# Designing a minibinder for a glycerol-3-phosphate responsive antiterminator

A tryptophan in one of the target's loops marks one end of this binding site, which runs across strands and loops to a helical patch of hydrophobic and charged side chains. The target is the mRNA-binding glycerol-3-phosphate responsive antiterminator from Thermotogota. The binder has 75 residues and meets it with an opening loop and two helices.

Target sequence: MLKGIIAALWNRKERPESVVPETVFFLNGGLFEIQERIDRFKAAGKKVFVDIDFVSGLSGDEDSVLYLKKSGVDGIITAKLRIFKQAVNAGMHQSLLRFFVLDSRAVEKGIQTIVSNGVRNIEILPGIVAAKVAPKIRVHAPETTIVAAGLIDSVEEIEMLKNHVDGVSTSSTALWTYRW

Starting binder: QDFIENFSTEFVRKSFARAKARLRKVEKLLAEMDEDSGYSEEEIKRAAREKKMAKGAMRFYIEYFPDEGLSYDFN

Predicted starting complex, target first:
């Protein structure tokens, strides 16, 4: 179960020993180095998730899912329901479906998607919107893991969210030592 | 229950201002990227995502805290 602070990594050169959180989200990458990068972080005991929508050289299609499954990631992150389902069906059961909740209409549609498809893990962006969305999701899908992500870069924001979400993904290295 | 009722006026106003500053910065960056072919596709995609997130955060505060008098011209 994903819980607590998650390291969102935008710099392909991060070293595992400098990343405090036990779980990392690779938010970029390239086809030719991603396998070695995954191997390094996995060997350091990290749980590794890859944002399949942002890997250079991968089209974010079915073949991309199978490639990442074989690479040994713990899961993928995607905004695409079809690709999410393929990842889960391939055995990556901790994969996250990403929701960009940009207005109140997106909230209702997101809940329908989660319930109708049995979605167990989600990422909500921008992160502060999870403050509104998470209580509604808990009512309809109480077993769904909720990760808030996007523009979370202060302890105050984490404090507002931590009792309502399961995890927070942040690229702010200062927040990586926050004790959940 | 809607736990956002616990958000203070100070927190809401500060957070909105921060999101607005991020939006203005990333819009300037995107304009520079449009004029300069030296940026990677990855950098452009990241900037576009940050713009989307900043707008989303601002809309959240405007919609759910109407008594704070927050507004922005998103054009």

Every structure and outcome here is a computational prediction, and none comes from an assay. Each variant is compared with the parent sequence, meaning the best design up to that point.

## Around the target's S104, I128 and K132

What is the best estimate of how E63N, in the binder's second helix, affects binding?

Result: It weakens binding greatly, by this estimate. E63 only grazes the target's D103 and S104, and N63 has no steady contact. Farther away, the binder's F3 trades the target's P135 and H164 for K132, and the binder's I4 leaves A131. The small local change does not explain so large a drop, and the mutation is discarded.

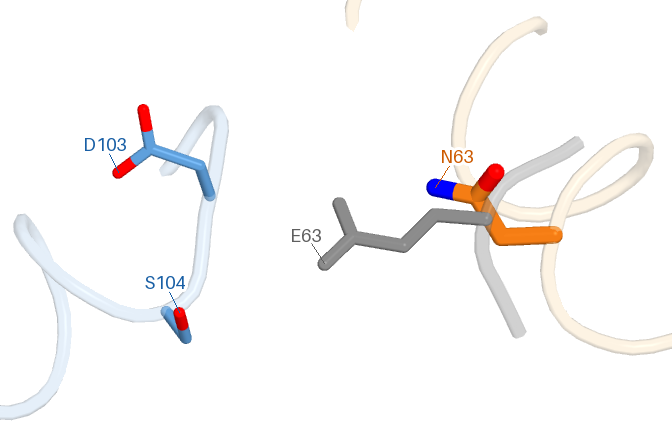
E63N beside the target's D103 and S104, with the old side chain gray, the new one orange and target residues blue. These views use one predicted model apiece and draw its polar contacts as dashes; the text follows the consensus of the predictions, so the two can differ.

How does Y64G, one position along, compare with the parent sequence?

Result: It probably underperforms by a wide margin. Y64 rests against the target's K132, whereas the glycine variant has no reliably predicted pose. Glycine removes a ring that can cover the lysine's hydrocarbon stem and also tends to loosen helices, so either effect could contribute. Y64 stays.

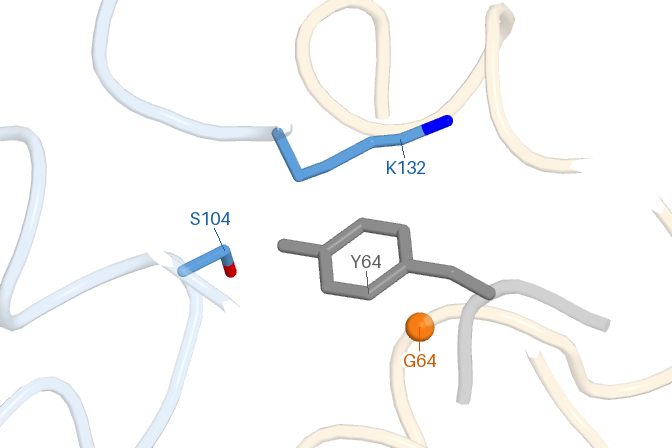
Y64G with the target's S104 and K132.

Where does F7M, in the binder's opening loop, land relative to the parent sequence?

Result: Below it in predicted binding. F7 lies against the target's I128, A131 and M160, but M7 reaches only I128. The binder's F3 also loses A131, P135 and H164, although its F60 gains K132. A broad, rigid ring probably fills this hydrophobic patch and steadies the loop better than a flexible methionine does. F7 is retained.

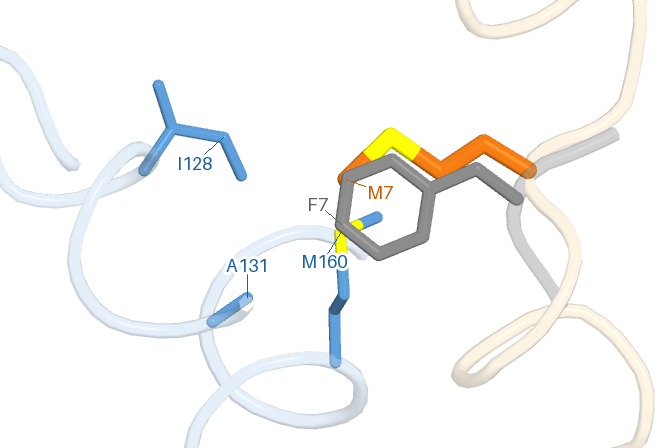
F7M with the target's I128, A131 and M160.

If the parent sequence acquires F3Y in the loop and Y64L in the second helix, which way does predicted binding move?

Result: Sharply downward, most likely. F3 touches the target's A131, P135 and H164, while Y3 keeps only H164. L64 still meets the target's K132. The binder's I4 loses A131, and its F60 exchanges I128 for V101. Thinner packing over the hydrophobic patch may be responsible, but the two mutations cannot be judged separately. Neither is kept.

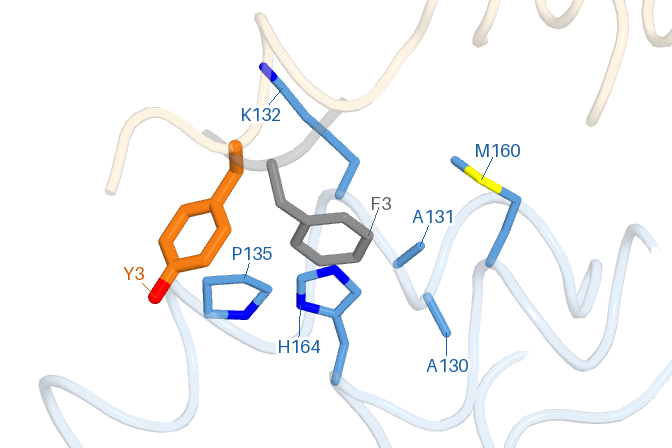
F3Y with the target's A130, A131, K132, P135, M160 and H164.

## Beside the target's L151

Should M53E, in the binder's second helix, be avoided?

Result: No, it is predicted to boost binding. M53 contacts the target's F100, L125, P126 and L151. E53 keeps L125 and L151, gives up the other two and adds G150. Glutamate's two methylene groups can lie against nonpolar residues, but no new salt bridge or hydrogen bond appears, so the contacts leave the gain unexplained. M53E enters the parent sequence.

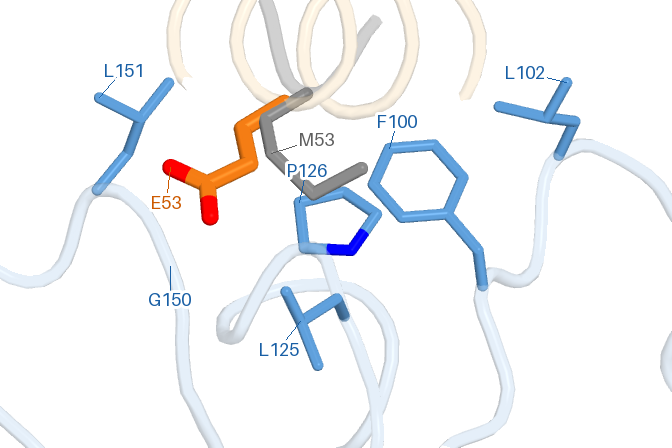
M53E with the target's F100, L102, L125, P126, G150 and L151.

Is the variant with R22K, in the first helix, predicted to bind more weakly or more strongly than the parent sequence?

Result: More strongly, according to the prediction. R22 leans on the target's L151 and forms a salt bridge with D153, while K22 keeps only the L151 contact. Elsewhere, the binder's E42 gains a hydrogen bond to the target's N28. The salt bridge thus seems dispensable, as solvent-exposed ones often are, though why lysine does better is unclear. R22K is carried forward.

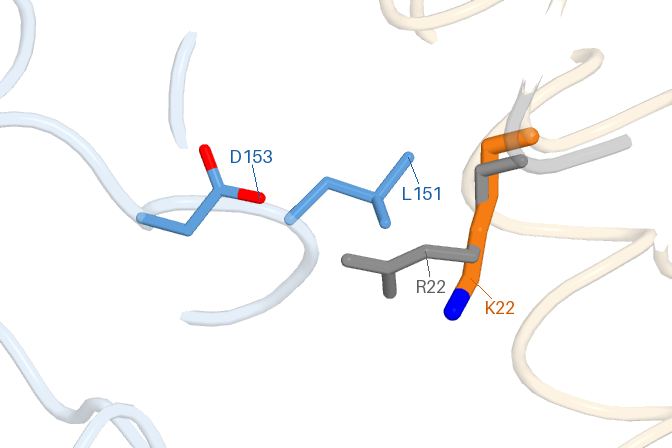
R22K with the target's L151 and D153.

## The two ends of the site

Are the loop mutations F3W and I4K together expected to strengthen, weaken or preserve binding?

Result: They strengthen it, by this estimate. W3 lies against the target's A131 and K132, where F3 touched A131, P135 and H164. K4 gives up isoleucine's contact with A131 and finds no steady partner. The binder's N6 gains M160 and its F60 gains K132, while its D2 loses both packing and a salt bridge with K132.

The large indole may cover the alanine and the lysine's stem well, leaving position 4 free to be polar. No variant separates the two mutations, and both join the parent sequence.

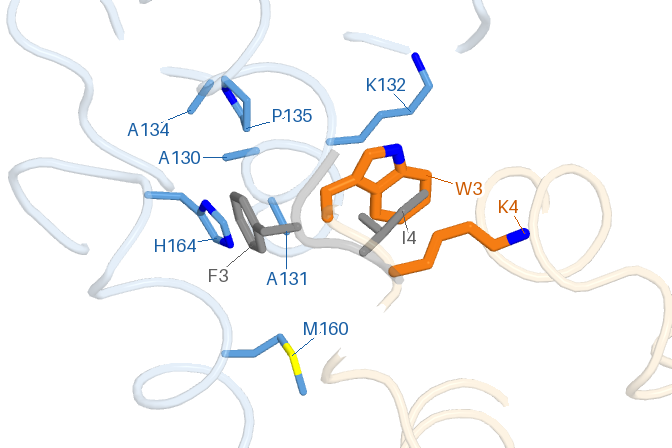
F3W and I4K with the target's A130, A131, K132, A134, P135, M160 and H164.

How does E42S, early in the second helix, compare with the parent sequence?

Result: It probably matches it. E42 forms a salt bridge with the target's R12 and rests against N28. The shorter S42 has just a hydrogen bond to N28, while the binder's R18 gains a salt bridge with D153. These polar exchanges may offset each other, or each may be worth little. E42 remains.

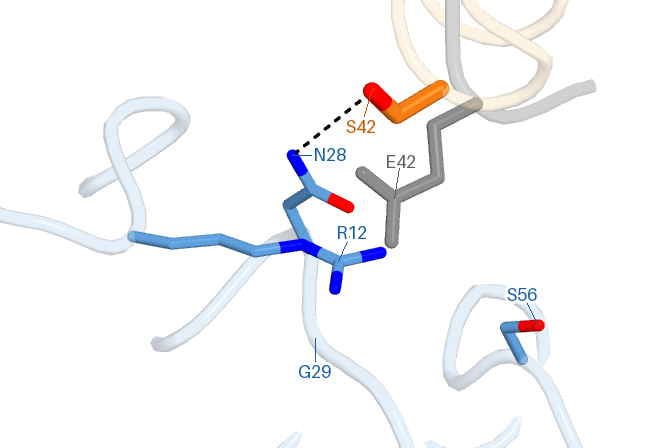
E42S with the target's R12, N28, G29 and S56.

Where does F11W, in the first helix, land relative to the parent sequence?

Result: Below it, according to the prediction. Both rings contact the target's I128, E156, E157 and M160, and the binder's R18 again gains a salt bridge with D153. The contacts do not explain the decline, though the bulkier indole may fit this space less comfortably. F11 stays.

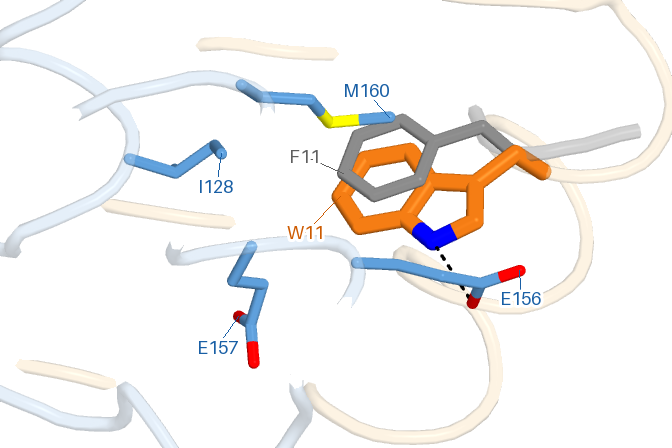
F11W with the target's I128, E156, E157 and M160.

## Along the binder's second helix

If the parent sequence acquires E63T, which way does predicted binding move?

Result: Probably nowhere. E63 brushes the target's S104, and T63 has no lasting contact. Glutamate's charge therefore seems unnecessary here, which makes its loss a poor explanation for the drop with asparagine in an earlier parent sequence. The mutation is not adopted.

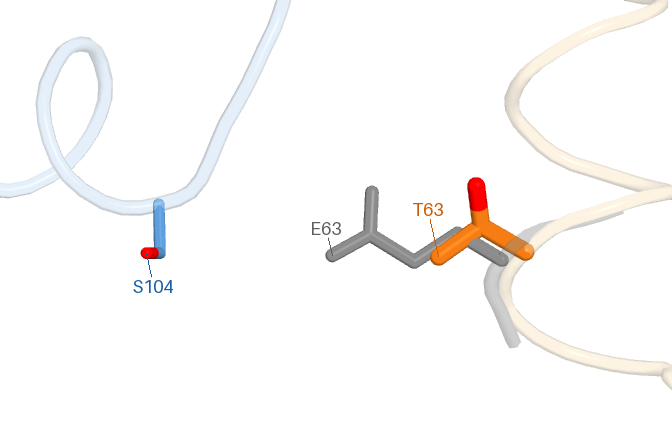
E63T with the target's S104.

Should the combination of E42Q and E53M be avoided?

Result: Not necessarily, since it is predicted to be neutral. Q42 replaces the salt bridge to the target's R12 with hydrogen bonds to R12, N28 and the backbone of G29 and F54. The restored M53 keeps glutamate's contacts with the target's L125, G150 and L151 and adds F100.

The extra contacts bring no net gain. Since M53E helped earlier, the two mutations may cancel, or glutamate's advantage may depend on the rest of the sequence. The parent sequence is unchanged.

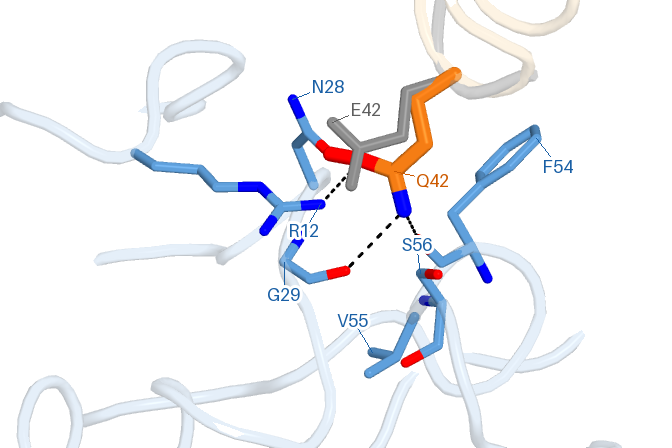
E42Q with the target's R12, N28, G29, F54, V55 and S56.

Is a variant with R46I and A54K predicted to bind more weakly or more strongly than the parent sequence?

Result: Much more weakly, as modelled. Like R46, I46 rests on the target's W10. K54 presses against the target's L151, which A54 only skims. The binder's K22 gains a salt bridge with D153, and its E53 loses G150.

Isoleucine cannot offer the cation–π attraction that arginine can give a tryptophan, and lysine may crowd a space suited to alanine. Either could account for the loss, and both are discarded.

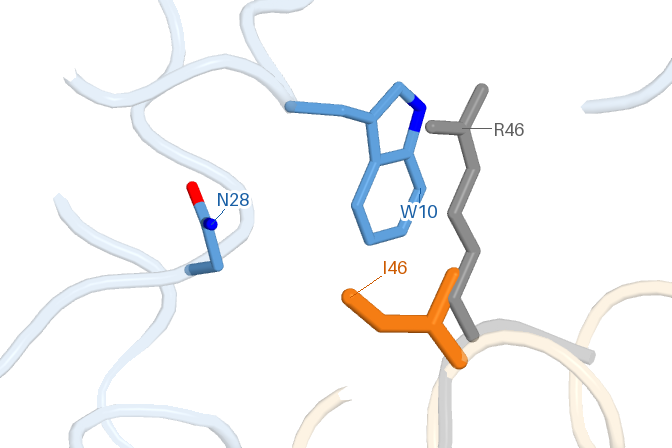
R46I with the target's W10 and N28.

What is the best estimate for F60L together with Y61F?

Result: They weaken binding greatly, by this estimate. F60 spans the target's I128, V129 and K132, whereas L60 keeps V129 and shifts toward V101 and D103. F61 preserves tyrosine's contact with I128. The binder's E63 gains a hydrogen bond to S104, but its N6, F7 and E53 lose M160, I128 and G150, respectively.

Losing the ring at position 60 may unsettle the whole patch, although the missing hydroxyl at 61 could also matter. Neither mutation is kept.

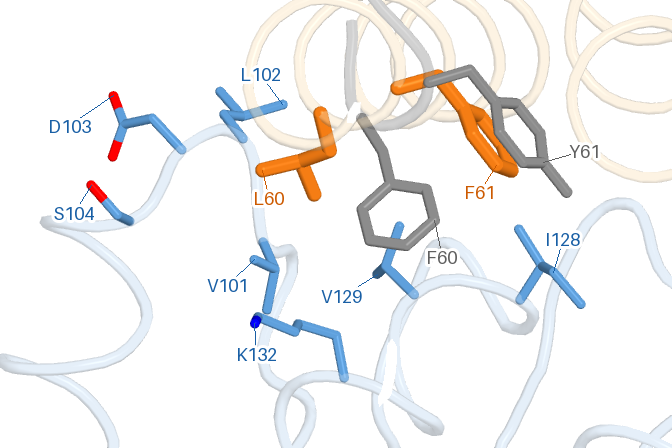
F60L and Y61F with the target's V101, L102, D103, S104, I128, V129 and K132.

How does the charge reversal E63K compare with the parent sequence?

Result: It probably matches it. Lysine, like glutamate, makes only glancing contact with the target's S104, so this peripheral position appears to accept either charge. E63 remains.

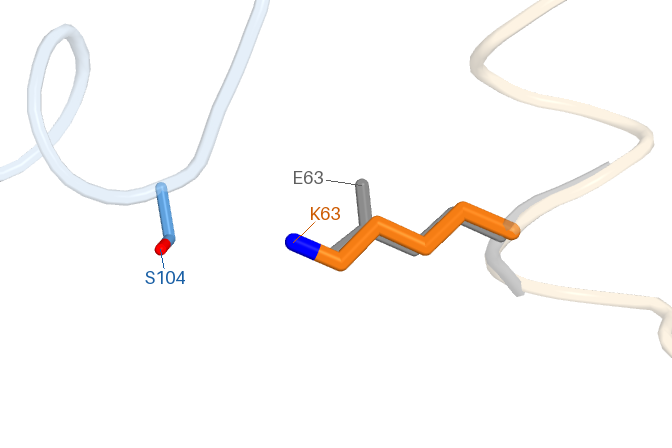
E63K with the target's S104.

Where does E42R land relative to the parent sequence?

Result: On par in predicted binding. The salt bridge with the target's R12 gives way to two positive charges close together. However, R42 also lies against R12 and S56 and hydrogen-bonds to N28 and S56, while the binder's K45 gains a hydrogen bond to the backbone of the target's D53. These contacts may offset any repulsion. The mutation is not adopted.

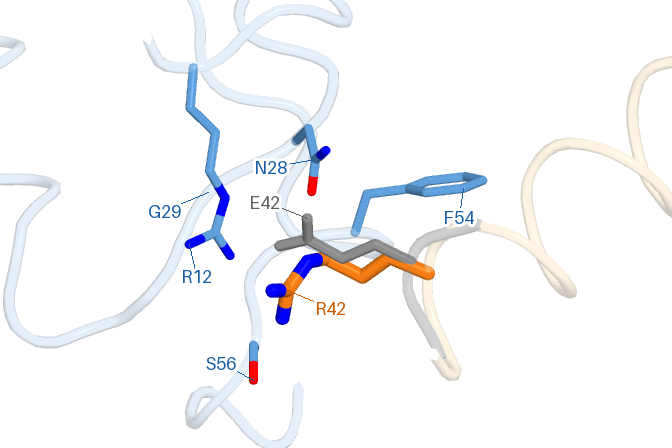
E42R with the target's R12, N28, G29, F54 and S56.

## The whole interface

The best design carries F3W, I4K, R22K and M53E. It is predicted to bind far better than the starting binder, and its interface is modelled with confidence.

Final binder: QDWKENFSTEFVRKSFARAKAKLRKVEKLLAEMDEDSGYSEEEIKRAAREKKEAKGAMRFYIEYFPDEGLSYDFN

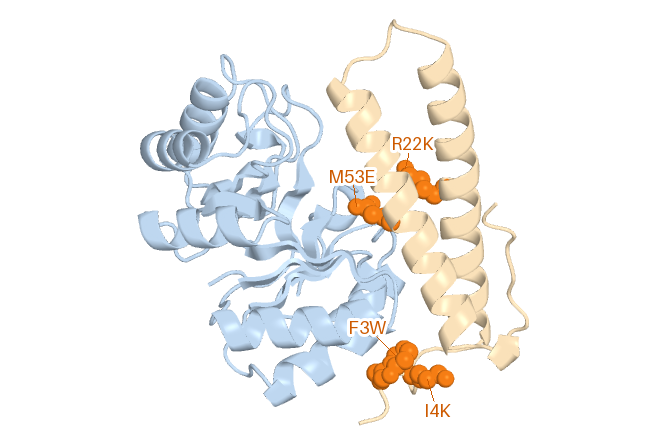
The final complex, with the target pale blue, the binder pale orange and side chains that differ from the start as orange spheres.

The predictions favor aromatic cover over the target's I128, V129, A131, K132 and M160, supplied by the binder's W3, F7, F11, F60, Y61 and Y64. Phenylalanine does better than methionine at 7 and better than tryptophan at 11, while W3 is supported only together with K4. Near the target's L151, the predictions favor K22 and, less consistently, E53.

At the other end, the binder's K45, R46 and R49 lay long, basic side chains against the target's W10 and F54, and R49 forms a salt bridge with D51. None of these three is tested alone. Binder position 42 accepts varied polar side chains, and 63 accepts glutamate, threonine or lysine.

The predictions argue most strongly against E63N, Y64G and the pairs F3Y with Y64L, R46I with A54K, and F60L with Y61F. Overall, they favor preserving the fit of the aromatic cluster over adding salt bridges or hydrogen bonds at the rim.